Biochemist: A tryptophan stands out among the loops of this site on a bacterial DUF4399 domain-containing protein. Its partner is a helical minibinder of 80 residues.

The target is: MFARTITAFTLALAGPLAAQQTAAPEGAEVYFVEPADGATVSSPVRVVFGLSGMGVAPAGTEADGTGHHHLLIDRPPFGEGAEGETSEPLPADDNHVHFGGGQTETSVELEPGDHTLQLVLGDWSHIPHDPPVTSEVITITVE

The starting binder is: QKFREVQARFLEGLTEEKLERVLRYLRSVLKERGLEVSYEVLRSFSPEEIVEFFFYGSDRGEDYEERMEYFKEKVEEALQ

In silico complex, binder last:
């Protein structure tokens, strides 16, 4: 039943709503279970995500203290890249991989050489929490 | 489809605030793929379509590129 009248959409343009971010719980930490910083690995690279102080929920699910992992591959440390990135939707490309199904691991194909990896948590709408929940950047060598 | 139940619940609870967040995301994703569009163009789709597109871009799994290309094609058609 679509009582979802088109006229309701015009009220959603307010800038203040776009600036509000989901609060991160105190003590929230995201980290790599695998690979270890400095590891030499083969492709596809198995990546196992960790999360402490929060729960994993799929995208589109609004529940306090939850989020889902985003994997940054070969990007500057989060907050040091694109202007405003810590309050904008996380990108969805080969270097910013969304795990909106609530996955806690993946395999990624990477070319031989050195790569950096970082995890960033996104809220239900793919926007980082406030403050951002990010892992350390790790460097791996793919052979 | 892995998001089917989540998607249905999200559509049932869709508010103006949630829709705004969804449209911000969709516009951002299209920009990354070389297509800059107004919110007016995105609003020309039904709420059901908008929510479907949101979940297409929410998980980099199997068929992701197919789904994102379909989304982009639909928006390009709306620009005609």
């Amino acid at each position: 039943m679509f009582a979802r009248t088109i006229t309701a959409f015009t009220l959603a343009l307010a800038g203040p709503l776009a600036a509000q971010q989901t609060a991160a719980p105190e003590g929230a930490e995201v980290y790599f279970v695998e690979p270890a910083d400095g590891a030499t690995v083969s492709s596809p690279v198995r990546v196992v995500f960790g999360l402490s102080g929060m729960g994993v929920a799929p995208a589109g699910t609004e529940a306090d203290g939850t989020g889902h992992h985003h994997l940054l591959i070969d990007r500057p440390p989060f907050g040091e890249g694109a202007e405003g990135e810590t309050s904008e939707p996380l990108p969805a490309d080969d270097n910013h991989v969304h795990f909106g199904g609530g996955q806690t691991e993946t395999s990624v194909e990477l070319e031989p050489g050195d790569h950096t990896l970082q995890l960033v948590l996104g809220d239900w709408s793919h926007i980082p929490h406030d403050p951002p929940v990010t892992s350390e950047v790790i460097t791996i060598t793919v052979e | 489809q892995k998001f089917r139940e989540v998607q249905a619940r999200f559509l049932e609870g869709l508010t103006e605030e949630k829709l705004e967040r969804v449209l911000r995301y969709l516009r951002s994703v299209l920009k990354e793929r070389g297509l800059e569009v107004s919110y007016e163009v995105l609003r020309s789709f039904s709420p059901e379509e908008i929510v479907e597109f949101f979940f297409y871009g929410s998980d980099r799994g199997e068929d992701y590129e197919e789904r994102m290309e379909y989304f982009k094609e639909k928006v390009e058609e709306a620009l005609q």

Structural biologist: That tryptophan is the target's Trp124. Every structure and binding effect we discuss is computed, not measured. Each mutant is built on and compared with the best design so far, the baseline.

Biochemist: What does Tyr25His/Val29Trp do in the binder's second helix?

Structural biologist: The modelled interaction gets much weaker. Tyr25 lies against target His98 and His126 and hydrogen-bonds to His98, while Val29 only grazes target Ala92. The mutant cannot be placed reliably, so contacts cannot tell us which mutation is responsible.

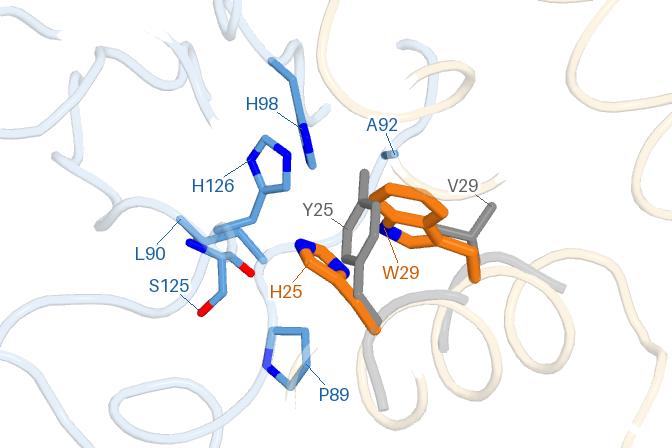
Tyr25His/Val29Trp near target Ala92, His98 and His126, with old side chains gray, new ones orange and target residues blue. Here and below, any dashes link polar atoms that lie close in one sampled model; the text counts only contacts that most of the models share.

Biochemist: And Tyr25Phe/Glu32Ala, in the same helix?

Structural biologist: The predicted effect is neutral, so the baseline stays. Phe25 lacks the hydrogen bond but keeps both histidine contacts and adds target Pro89. Ala32 gives up glutamate's contact with target Pro91 and its hydrogen bond to the Ala92 backbone. Gains and losses may cancel.

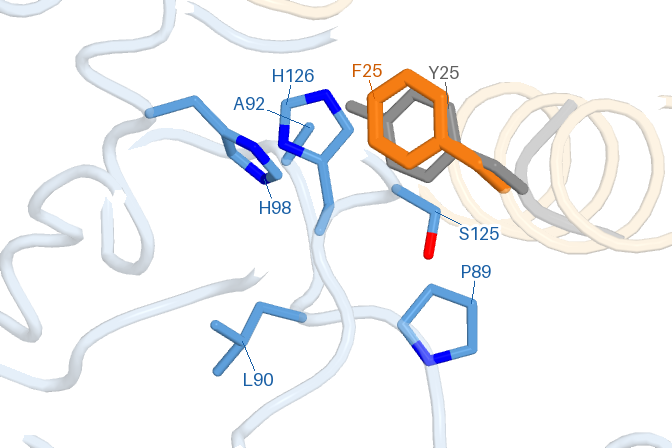
Tyr25Phe beside target Pro89, His98 and His126.

Biochemist: What about Phe55Gln in the fourth helix?

Structural biologist: It is a poorer predicted binder. The ring rests on target Ala59 and Gly60, whereas glutamine finds no lasting contact, and binder Phe3 and Val6 lose theirs too. A flat hydrophobic face probably suits this exposed backbone better than a polar amide.

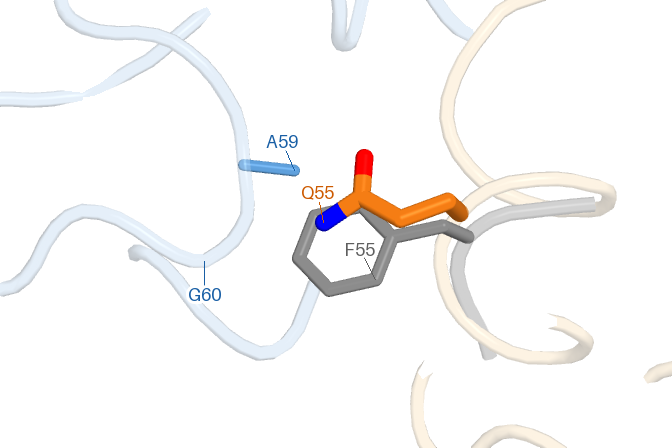
Phe55Gln beside target Ala59 and Gly60.

Biochemist: How does Glu32Val fare alone?

Structural biologist: It is about level by the score and is not kept. Valine only brushes target Pro91, Ala92 and Asp93. Losing the hydrogen bond may be offset by removing a negative charge near Asp93.

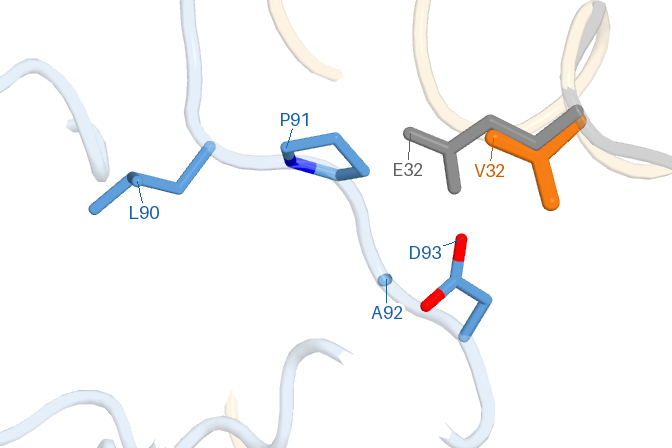
Glu32Val near target Pro91, Ala92 and Asp93.

Biochemist: Back in the fourth helix, what of Phe54Lys/Phe55Trp?

Structural biologist: The predicted effect is strongly negative. Phe54 normally covers target Ser125 and His126, with Phe55 on Ala59 and Gly60, but this mutant has no dependable bound arrangement. The new charge, the larger ring or both could be at fault.

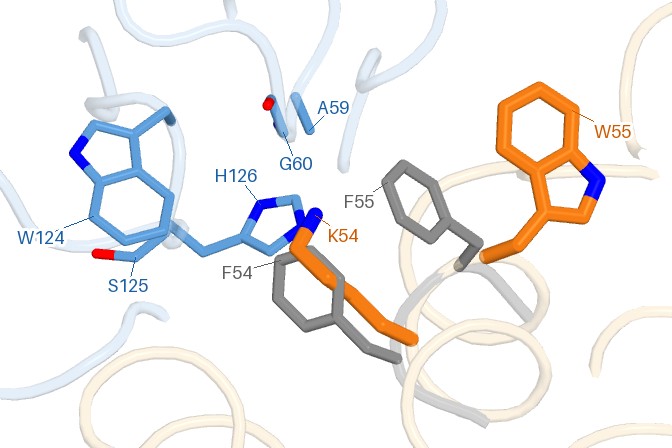
Phe54Lys/Phe55Trp with target Ala59, Gly60, Ser125 and His126.

Biochemist: What happens with Val6Ile in the first helix?

Structural biologist: The modelled interaction gets stronger, and this becomes the baseline. Both side chains touch target Pro58, so isoleucine's extra carbon presumably fills the space against that nonpolar ring more snugly.

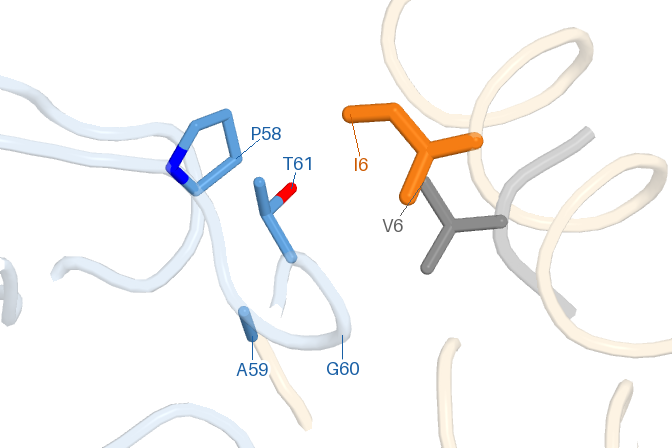
Val6Ile beside target Pro58, Ala59 and Gly60.

Biochemist: And Phe3His/Ser44Trp, in the first and third helices?

Structural biologist: That mutant is inferior by the score. Phe3 lies over target Gly100 and Gly101, which the more polar histidine fails to hold. Position 44 has no stable target contact with either side chain, so I suspect the loss of Phe3, though it is not isolated.

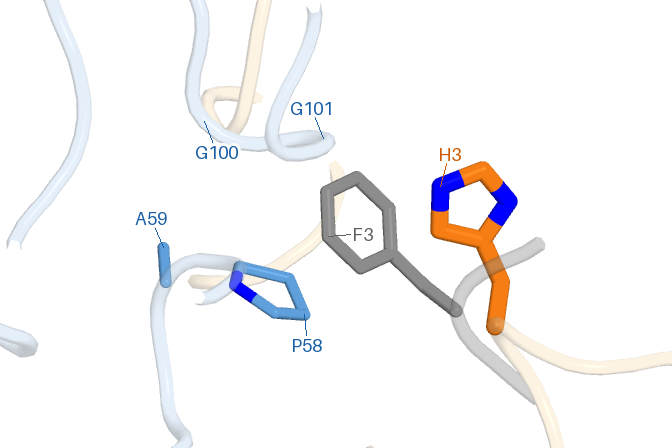
Phe3His near target Pro58, Gly100 and Gly101.

Biochemist: What comes of Glu40Met/Arg60Lys?

Structural biologist: The modelled interaction gets weaker. From a binder loop, Arg60 forms a salt bridge with target Asp94, touches Val97 and makes a backbone hydrogen bond with His98. Lysine retains only Val97, perhaps lacking arginine's reach. Position 40, in the third helix, stays off the target but could matter indirectly.

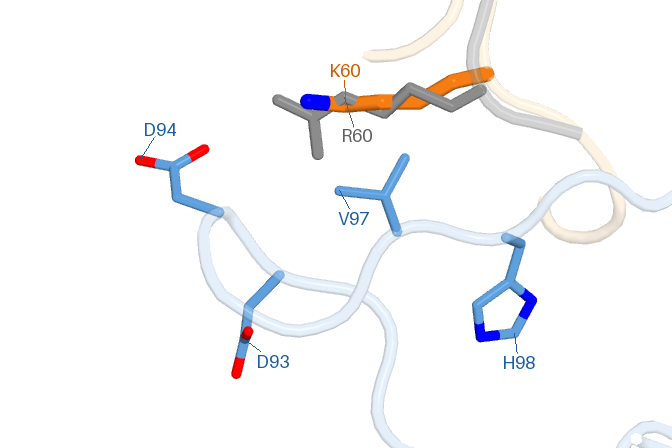
Arg60Lys with target Asp94, Val97 and His98.

Biochemist: How about Tyr25Phe/Ser28Val?

Structural biologist: It is a better predicted binder, and both mutations carry forward. Phe25 again trades its hydrogen bond for contact with target Pro89, and Val28 meets that proline as serine did. A more hydrophobic surface around the proline may help, but neither mutation appears alone, so the credit belongs to the pair.

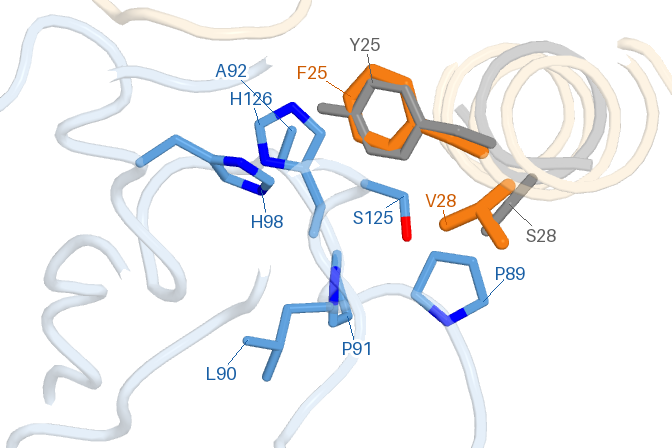
Tyr25Phe/Ser28Val around target Pro89, His98 and His126.

Biochemist: Staying in that helix, what does Arg24Lys/Glu32Leu give?

Structural biologist: The predicted effect is negative. Lys24 preserves the salt bridge to target Glu88 and the Pro89 contact, but loses arginine's hydrogen bond to the Ser87 backbone. Leu32 keeps target Pro91 and loses Ala92. Since Glu32Val is tolerated, the lysine seems the likelier cause.

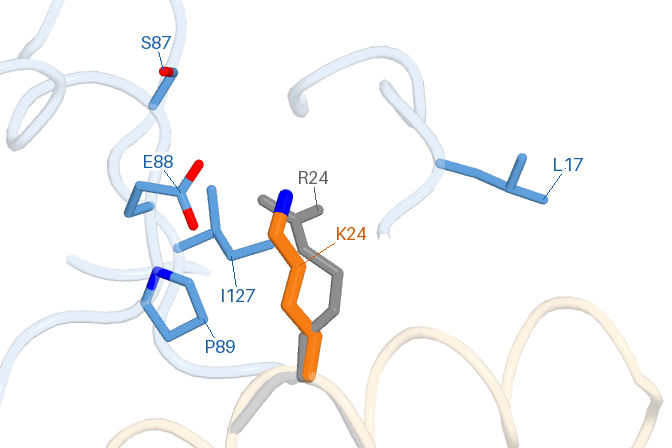
Arg24Lys beside target Ser87, Glu88 and Pro89.

Biochemist: And Gly57Asn in the fourth helix?

Structural biologist: The modelled interaction is essentially unchanged, and the baseline stands. Glycine scarcely reaches target Ala92 and His98, and asparagine finds no steady partner.

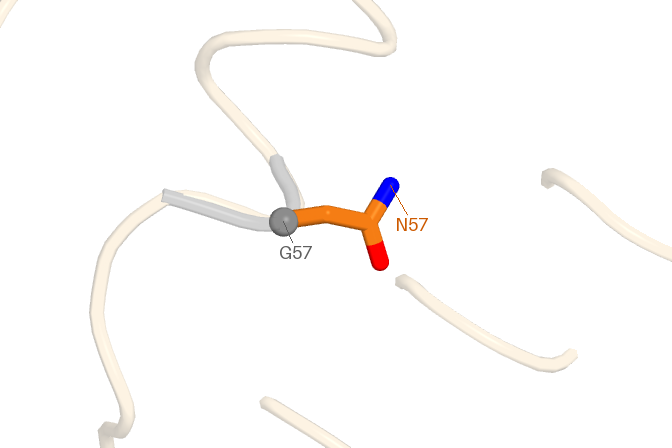
Gly57Asn, with no target residue close enough to draw.

Biochemist: What does Phe10Leu do in the first helix?

Structural biologist: It is superior by the score and becomes the baseline. Phenylalanine touches target Gly60 and Trp124. Leucine keeps only Trp124, but binder Val22 now reaches that tryptophan too. The smaller hydrophobic side chain may let the helices settle around the indole ring.

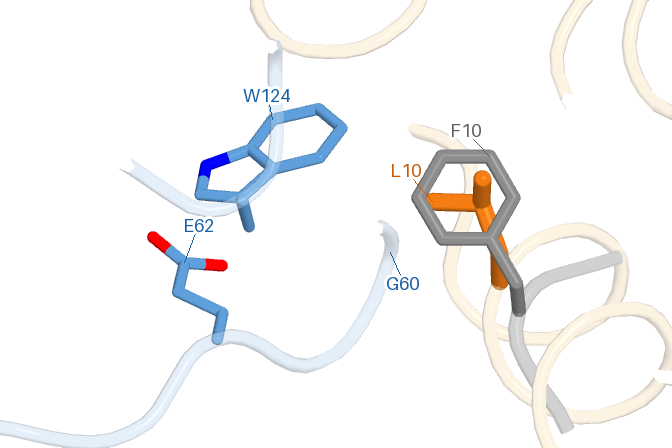
Phe10Leu with target Gly60, Glu62 and Trp124.

Biochemist: And Leu10Gln at the same position?

Structural biologist: That is a far poorer predicted binder. Glutamine leaves target Trp124 and merely skims Gly60. Binder Leu11 picks up the tryptophan, while Phe3 and Ile6 lose contacts. Glutamine is close to leucine in size, which suggests that its polarity displaces the first helix.

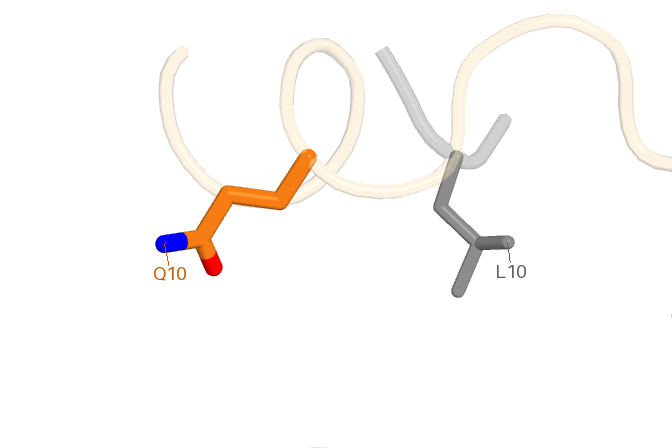
Leu10Gln, with the old binder laid onto the new pose and no target residue close enough to draw.

Biochemist: What about Ile6Trp/Val28Trp?

Structural biologist: The modelled interaction weakens. Trp6 keeps target Pro58 and swaps Gly60 for Gly101, while Trp28 adds target Glu88 and a hydrogen bond to the Pro89 backbone. However, binder Phe3, Leu10 and Phe25 lose Gly100, Trp124 and Pro89, respectively. The bulky rings seem to gain contacts at their neighbours' expense.

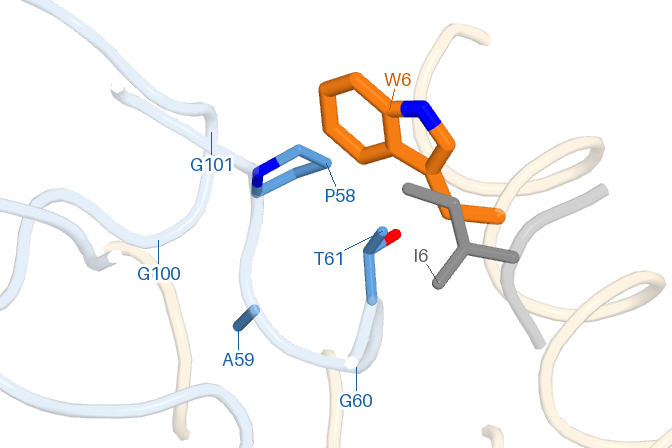
Ile6Trp near target Pro58, Gly60 and Gly101.

Biochemist: How does Glu32Ser/Tyr39Trp come out?

Structural biologist: The predicted effect is positive, and both join the baseline. Serine sits only lightly against target Pro91, Ala92 and Asp93, losing the hydrogen bond but removing the like charge, and binder Val28 gains Pro91. Position 39, in the third helix, has no persistent target contact before or after. Glu32Val removes the same charge without benefit, so the contacts do not fully explain this gain.

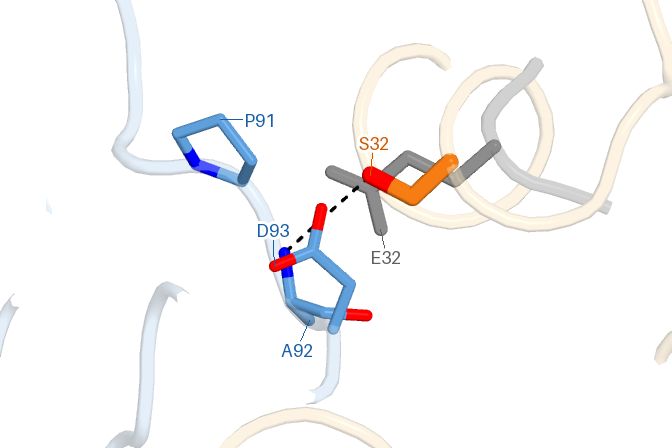
Glu32Ser beside target Pro91, Ala92 and Asp93.

Biochemist: And Val28Glu?

Structural biologist: It is a comparable predicted binder, so valine stays. Glutamate keeps target Pro91 and loses Pro89, suggesting that this position need not be hydrophobic.

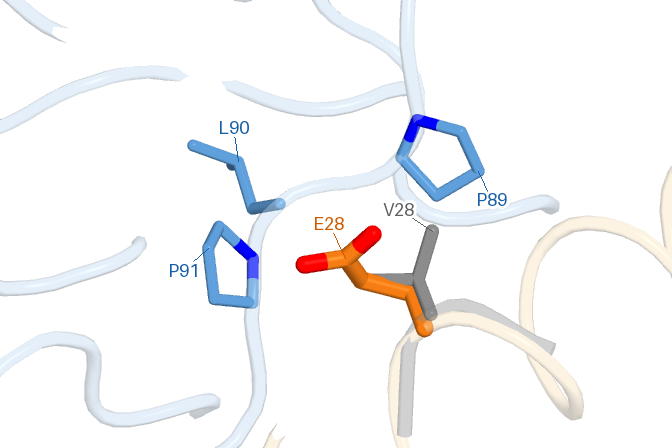
Val28Glu near target Pro89, Leu90 and Pro91.

Biochemist: Which design is best overall?

Structural biologist: The one carrying Val6Ile/Phe10Leu/Tyr25Phe/Ser28Val/Glu32Ser/Tyr39Trp. It is a far better predicted binder than the start, with a confidently modelled interface.

Its sequence is: QKFREIQARLLEGLTEEKLERVLRFLRVVLKSRGLEVSWEVLRSFSPEEIVEFFFYGSDRGEDYEERMEYFKEKVEEALQ

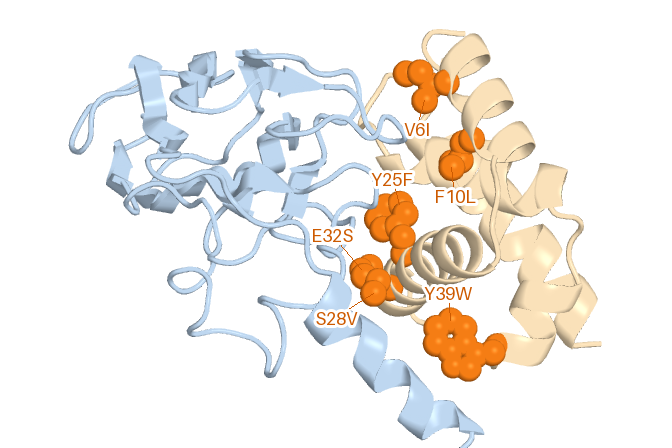
The whole final complex, with the target pale blue, the binder pale orange and side chains that differ from the start as orange spheres.

Biochemist: So what does this target want from a binder?

Structural biologist: The predictions favor well-fitted hydrophobic side chains against its loops. That means binder Leu10 and Val22 on target Trp124, and Ile6 on Pro58. Binder phenylalanines cover the other patches: Phe3 on Gly100 and Gly101, Phe25 on Pro89 and the two histidines, Phe54 on Trp124 through His126, and Phe55 on Gly60.

Around these, they favor binder arginines at 24 and 60, which reach target Glu88 and Asp94 and nearby backbone, although the lysine comparisons each include another mutation. Binder Lys18 and Arg21 add salt bridges, and Ser58 and Asp59 add hydrogen bonds, but none of these is varied. Positions 28, 32 and 57 are more permissive, and Ser32 is favored together with Trp39.

The predictions argue against glutamine at 10 or 55. Less certainly, because the mutations come in pairs, they also disfavor polar or charged replacements for the rings at 3, 25 and 54, and tryptophans crowded into the interface.